The starting design is an 89-residue minibinder set against a Roadblock/LAMTOR2 domain-containing protein from Mucorales.

Target: MESNFNQVCSRLFYSGLLVAMVTDRDGVVILKSSVCDEAKEAMIEPTMPTKFTIANNQASKLGLEHNKSIISVYEQYQVIQLDQSPLIITVIANSKANTGLFMNLGNDLLKLTEPLVNALNE

Starting design: MEKLEDGPYYEIIFLLKKKPKASLTFEEILEKLREAAKKRGKKIVKLTIEYFEDGSLAILVNDPDITFDEAFEIVAEALGDNYEIVEVR

The predicted pose of the binder on its target:
């Protein structure tokens, strides 16, 4: 699984991918891939996934169904977060890069991690 | 590289329900929002889009250069053909 995860992510580093990771809801990293060590160090703070979970909870309290994905755009980067309970997939990319590429990556990672989710739910 | 901004609370939250014939992708939604903002001399710098399983959206705006009225006009123009704004906070 780790090698497949890295292979799927690595094809997008030239397209602006900076970090992709799979964590639990507490931010414990299970899988990660980054374009370089500097991006890894800057973007893998233990609290980053929980910050996006908190934002997700604010919107869902308004009566909407299950939140599936969150896309945050900042000046220099964009963050795509996908909820695959009990896991969180986080993709961080250059803000000028094609968002659709990273949504597709996120969906590929959902499929890749499904066996892990099934094992955890046992 | 700069750390991500810590902000679990957004200033303006739009909740949108998908109209039956709507078929926009996330990329198309973002492009429409940026185009509507550009018409008003605004560049969207901080924006979160939450996509729900039933096709509903939450658009979260935390940008000091965009007023409530401007944000509403941007969202209504960009998405009004495909989504209905059902709540704003």
């Amino acid at each position: 699984m780790e090698s497949n995860f890295n292979q799927v992510c690595s094809r997008l580093f030239y397209s602006g991918l900076l970090v992709a990771m799979v964590t639990d809801r507490d931010g414990v990293v299970i899988l990660k891939s980054s374009v370089c060590d500097e991006a890894k160090e800057a973007m893998i703070e233990p609290t980053m996934p929980t910050k996006f979970t908190i934002a997700n909870n604010q919107a869902s309290k308004l009566g909407l169904e299950h939140n599936k994905s969150i896309i945050s755009v900042y000046e220099q980067y964009q963050v795509i977060q996908l909820d695959q309970s009990p896991l969180i997939i986080t993709v961080i990319a250059n803000s000028k890069a094609n968002t659709g590429l990273f949504m597709n990556l996120g969906n590929d990672l959902l499929k890749l991690t499904e066996p892990l989710v099934n094992a955890l739910n046992e | 590289m700069e750390k991500l901004e810590d902000g679990p609370y957004y200033e303006i939250i739009f909740l949108l329900k998908k109209k039956p014939k709507a078929s926009l992708t996330f990329e198309e939604i973002l492009e429409k929002l940026r185009e509507a903002a550009k018409k008003r001399g605004k560049k969207i710098v901080k924006l979160t889009i939450e996509y729900f399983e039933d096709g509903s959206l939450a658009i979260l705006v935390n940008d000091p250069d965009i007023t409530f009225d401007e944000a509403f006009e941007i969202v209504a123009e960009a998405l009004g053909d495909n989504y209905e704004i059902v709540e704003v906070r």

Every structure and outcome here is computed, with nothing measured in a lab.

The binder's second strand pairs with a target strand: binder L47, I49 and Y51 form backbone hydrogen bonds to target V73, I71 and K68/S69, respectively. F26 and L30, on the binder's first helix, cover target I71 and V73, while the binder's N-terminal loop reaches target M43 and Y77. This design is the first running best.

## Design 1

Q: Binder E50, on the pairing strand, hydrogen-bonds to target N67 and touches I70. Would E50->R make a stronger or weaker candidate?

A: Neither; the predictions are comparable. Arginine touches both residues without the hydrogen bond, suggesting that bond is dispensable.

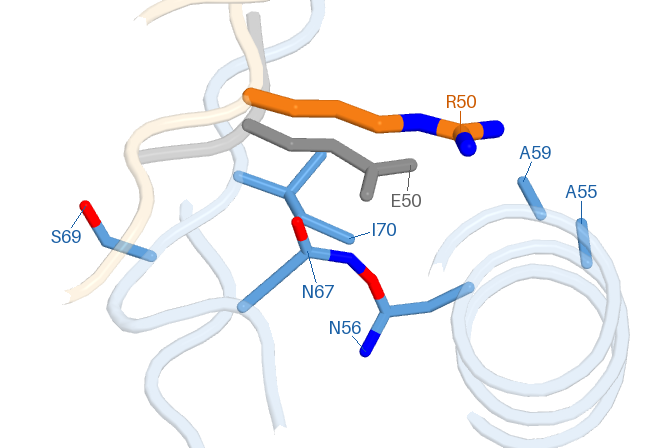
E50->R near target N67 and I70, with the old side chain gray, the new one orange and target residues blue. Here and below, any dashes link polar atoms that lie close in one sampled model; the description keeps to bonds found in a majority of the models.

## Design 2

Q: Binder I49 pairs with target I71, E50 bonds to target N67, and loop residue D54 lies against like-charged target E65. Does I49->W + E50->R + D54->H help or hurt?

A: It is predicted to hurt. The model cannot place the binder reliably, so contacts offer no explanation. E50->R is tolerated alone, which casts suspicion on the other replacements or the combination.

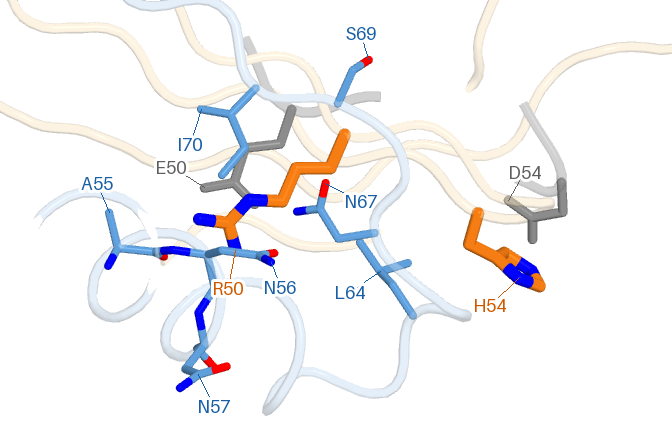
E50->R and D54->H, overlaid on the earlier pose, near target L64, N67 and I70.

## Design 3

Q: Binder R89, on the fourth strand, rests against target L62. Is R89->L likely to hurt the interaction?

A: No, it is expected to stay about the same. Leucine keeps that contact, which apparently needs no charge.

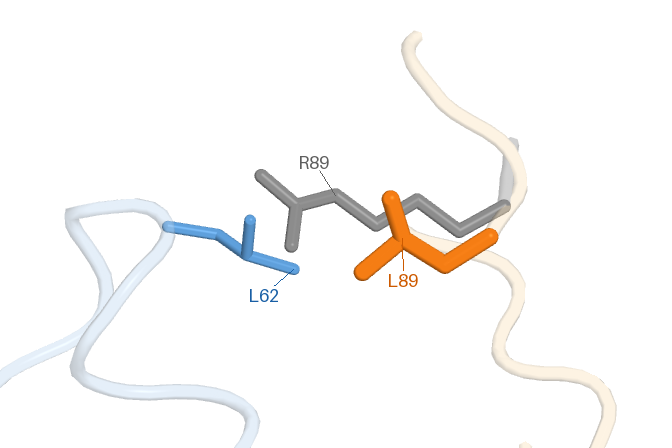
R89->L beside target L62.

## Design 4

Q: Binder E2, in the N-terminal loop, grazes target Q76 and Y77. Which way does E2->Q shift predicted affinity?

A: Neither way. Glutamine only brushes target Y77, so removing the charge seems to offer little.

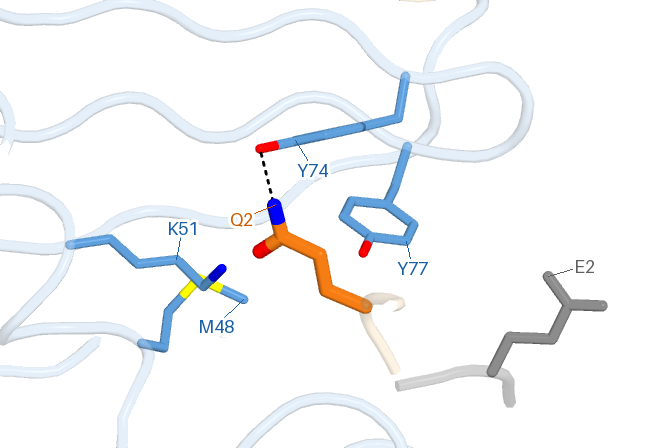
E2->Q near target M48 and Y77, with the old binder overlaid on the new pose.

## Design 5

Q: In the binder's loops, P8 has no lasting contact and V45 skims target V73, Y74 and E75; binder E50 bonds to target N67. Is P8->V + V45->T + E50->L predicted to bind worse?

A: No, about equally. V8 stays unengaged, T45 gains a backbone bond to target E75, and L50 trades its hydrogen bond for packing against target A55, N67 and I70. Gains and losses may cancel, or each may be small.

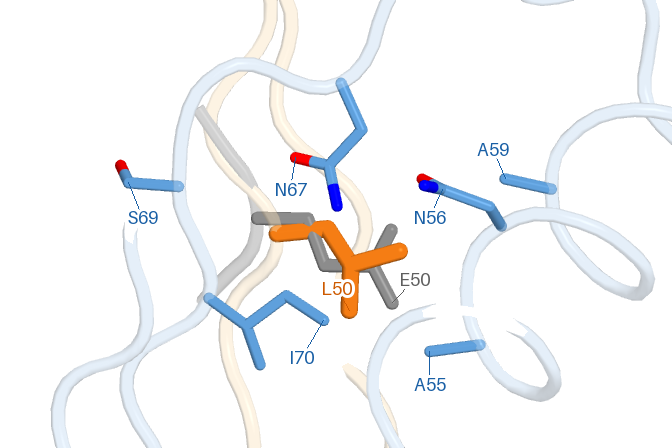
E50->L among target A55, N67 and I70.

## Design 6

Q: Binder V45 only skims target V73, Y74 and E75. Would V45->N make a stronger or weaker candidate?

A: Neither, by prediction. Asparagine makes the same glancing contacts, so this side chain probably matters little.

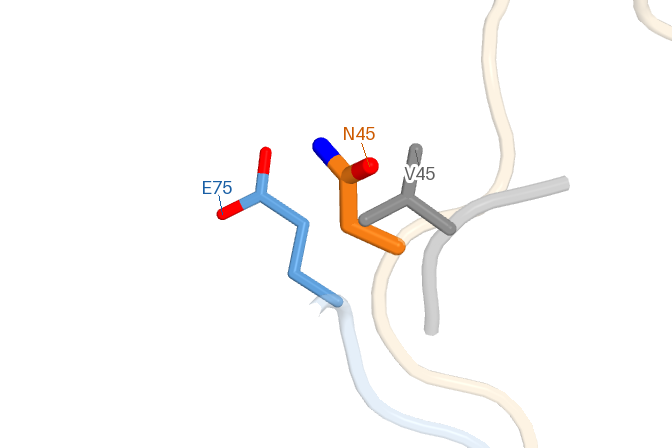
V45->N beside target E75.

## Design 7

Q: Binder I49 pairs with target I71. Does I49->V help or hurt?

A: Neither, in the model. The backbone bond persists, plausibly because valine, like isoleucine, is beta-branched and suits a strand.

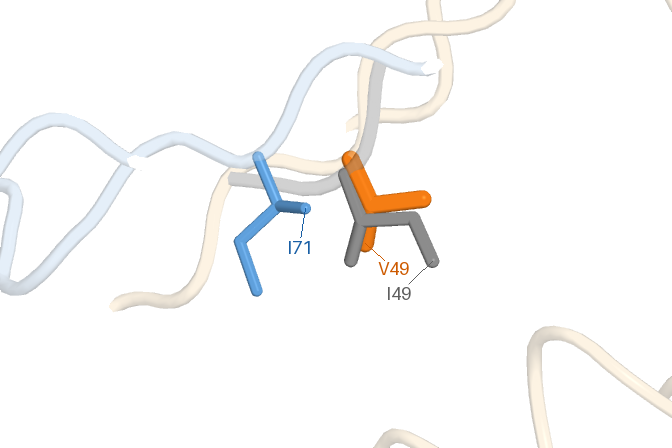
I49->V opposite target I71.

## Design 8

Q: Binder E27, on the first helix, grazes target N98 and G100, V45 skims the target around E75, and R89 touches target L62. Is E27->G + V45->T + R89->Q likely to hurt?

A: No, the predicted interaction holds level. G27 and Q89 lose steady contact, while T45 again bonds to target E75's backbone. The lost contacts are presumably minor or compensated.

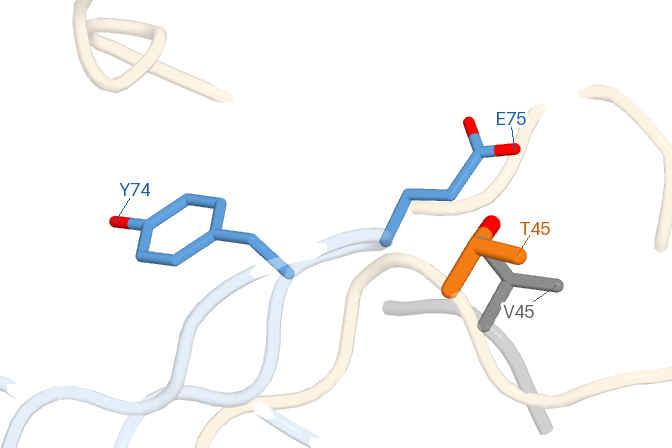
V45->T near target Y74 and E75.

## Design 9

Q: Binder Y51, on the pairing strand, makes backbone bonds to target K68 and S69. Which way does Y51->E shift affinity?

A: Upward, by prediction, and this becomes the running best. Glutamate keeps the pairing and adds a hydrogen bond to target S69, a likely source of the gain. The nearby positive charge of target K68 may also suit it.

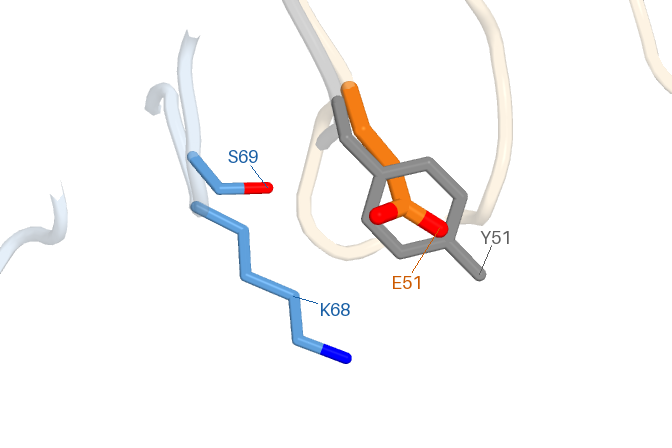
Y51->E beside target K68 and S69.

## Design 10

Q: In the running best's loops, E2 rests on target Y77, Y9 grazes target Q58, and E53 makes a backbone bond to target H66. Is E2->L + Y9->W + E53->Y predicted to bind worse?

A: No, better, and all three are carried forward. L2 bonds to target A42's backbone and settles among target M43, M48, Y77 and I92, a hydrophobic patch suited to leucine. W9 has no lasting contact. Y53 keeps the backbone bond, lies along target H66, N67 and K68, and hydrogen-bonds to target D83. This design alone cannot apportion the credit.

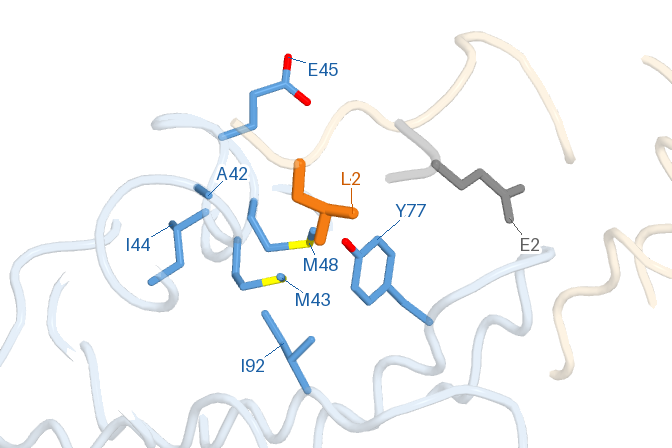
E2->L near target M43, M48, Y77 and I92, with the old binder overlaid on the new pose.

## Design 11

Q: Binder Y53 spans target H66, N67, K68 and D83. Would Y53->E make a stronger or weaker candidate?

A: Far weaker, the model predicts. Glutamate keeps the backbone bond but loses the ring's packing and the bond to target D83, and it puts negative charge near target E65. Binder L2 also loses some packing. This reversal suggests that tyrosine contributes substantially.

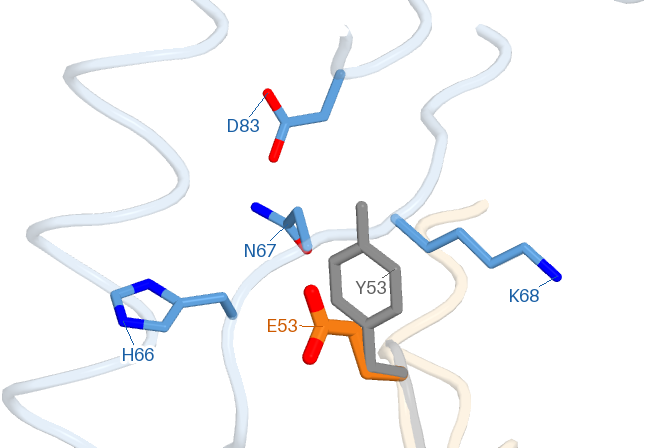
Y53->E near target H66, K68 and D83.

## Design 12

Q: Binder Y53 engages target H66 through its backbone and target D83 through its side chain. Does Y53->P help or hurt?

A: It is predicted to hurt. Proline merely brushes target E65, H66 and K68. It has no backbone NH, aromatic ring or hydroxyl, which probably explains the lost bonds and packing.

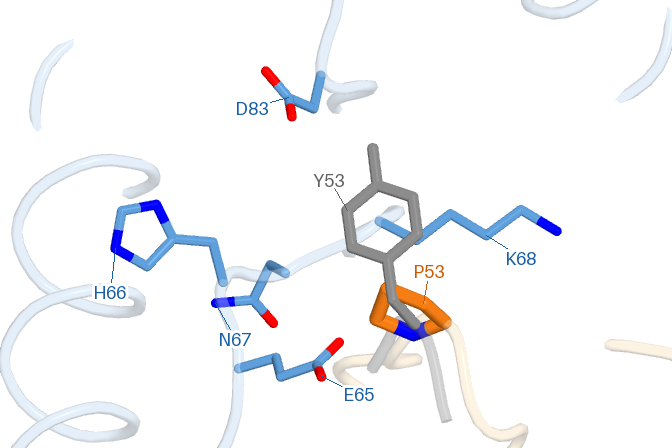
Y53->P near target E65, H66, K68 and D83.

## Design 13

Q: Binder R34, on the first helix, just reaches target V73. Is R34->W likely to hurt?

A: No, little change is expected. Tryptophan rests against target V73, while binder L2 loses touch with target I92. Extra hydrophobic contact here seems to bring no net benefit.

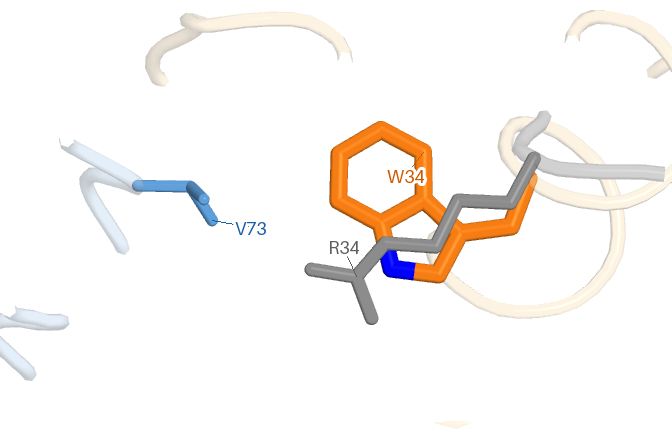
R34->W beside target V73.

## Design 14

Q: Binder F26, on the first helix, presses against target S69, I70, I71 and M103. Which way does F26->M shift affinity?

A: Predicted affinity rises, giving a new running best. Methionine touches only target I71 and M103, so added contact is not the explanation. Its flexible chain may fit these hydrophobic residues more comfortably than a rigid ring.

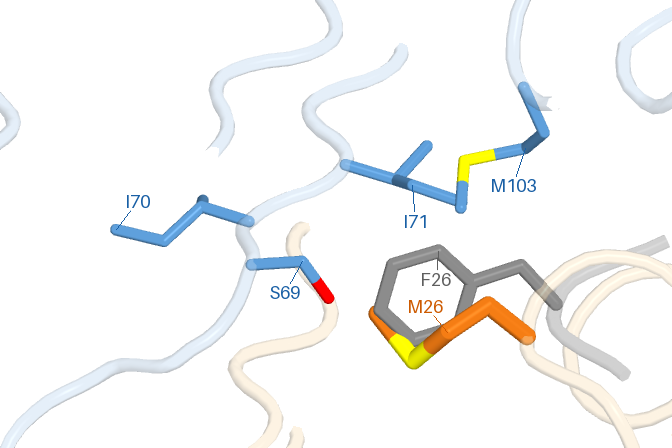
F26->M near target I71 and M103.

## Design 15

Q: With M26 in place, binder Y53 still lies along target H66 to K68 and bonds to target D83. Is Y53->E predicted to bind worse here?

A: Yes, worse. Glutamate holds on only to target H66. Tyrosine's broader reach appears to matter in both backgrounds.

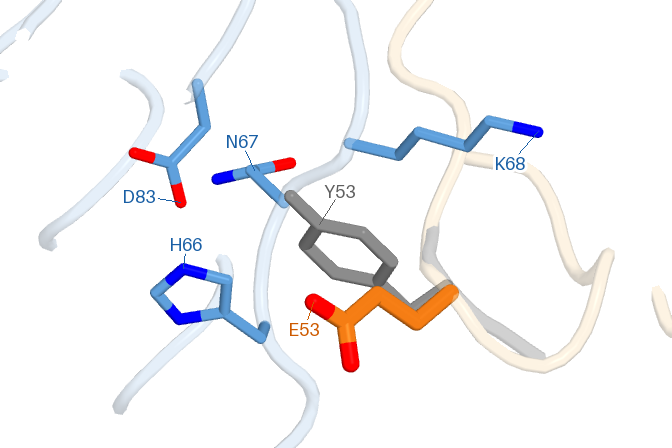
Y53->E beside target H66, N67, K68 and D83.

## Design 16

Q: Binder V45 now makes a backbone bond to target E75. Would V45->T make a stronger or weaker candidate?

A: Neither; they are modelled as about equal. Threonine makes the same bond, so it probably has little to add.

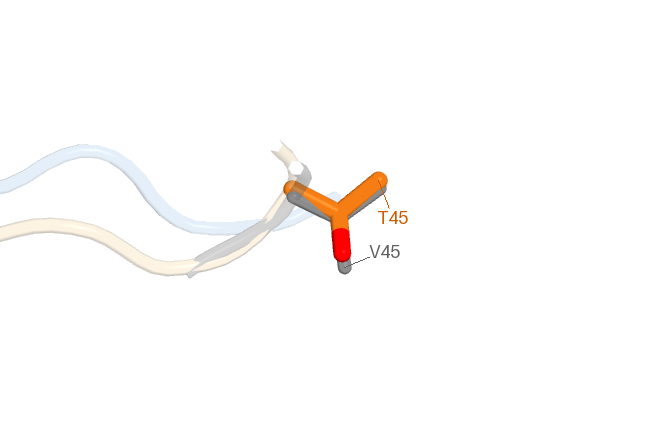
V45->T, with no target residue close enough to draw.

## Design 17

Q: Binder L15, on the first strand, grazes target L64; on the pairing strand, T48 hydrogen-bonds to target S72 and E51 to target S69. Does L15->W + T48->W + E51->Q help or hurt?

A: It is predicted to hurt badly. W15 finds no steady contact, W48 lies on target I70 and S72 without the hydrogen bond, and Q51 keeps its bonds but loses its charge. Added bulk, the missing bond or the lost charge could be responsible; none is tested alone.

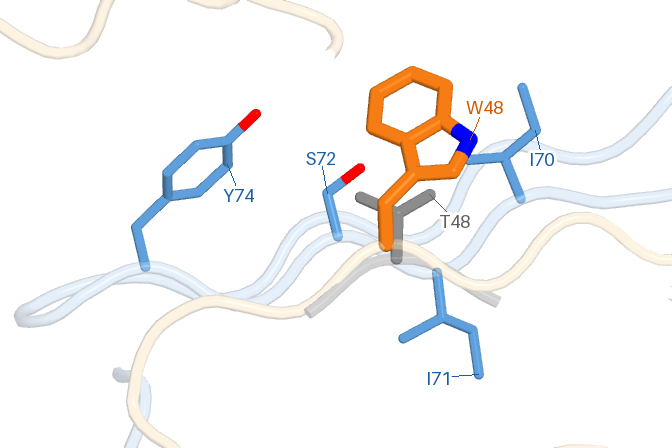
T48->W near target I70, S72 and Y74.

## What this target wants

The overall best is design 14, carrying E2->L + Y9->W + F26->M + Y51->E + E53->Y. Its modelled interface is confident, and it is predicted to be far better than the start.

Final design: MLKLEDGPWYEIIFLLKKKPKASLTMEEILEKLREAAKKRGKKIVKLTIEEFYDGSLAILVNDPDITFDEAFEIVAEALGDNYEIVEVR

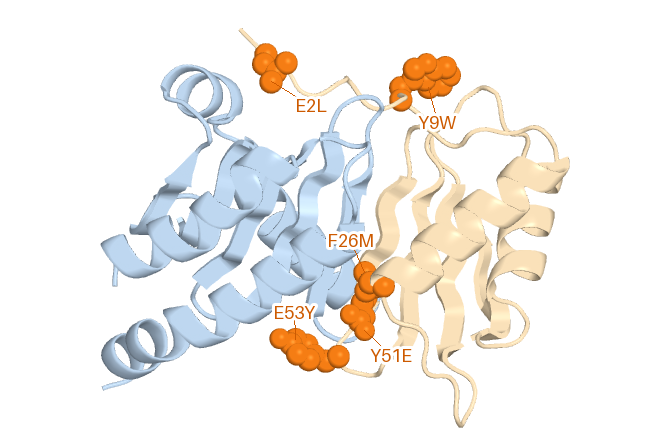
The final complex, with the target pale blue, the binder pale orange and side chains changed from the start as orange spheres.

The predictions favor a binder whose positions 45, 47, 49, 51 and 53 pair by backbone with the target stretch from H66 to E75. On that frame, they prefer tyrosine at 53, reaching target D83; glutamate at 51, bonding to target S69; and methionine at 26, against target I71 and M103. Leucine at 2 suits the patch around target M43 and Y77, though neither it nor binder W9 is tested alone.

The replacements tried at binder positions 27, 34, 45 and 89 make little predicted difference, as do valine at 49 and arginine or leucine at 50. The predictions argue against glutamate or proline at 53. They also disfavor both combinations that put tryptophan in the pairing strand, so keeping smaller, beta-branched residues at 48 and 49 is the cautious choice.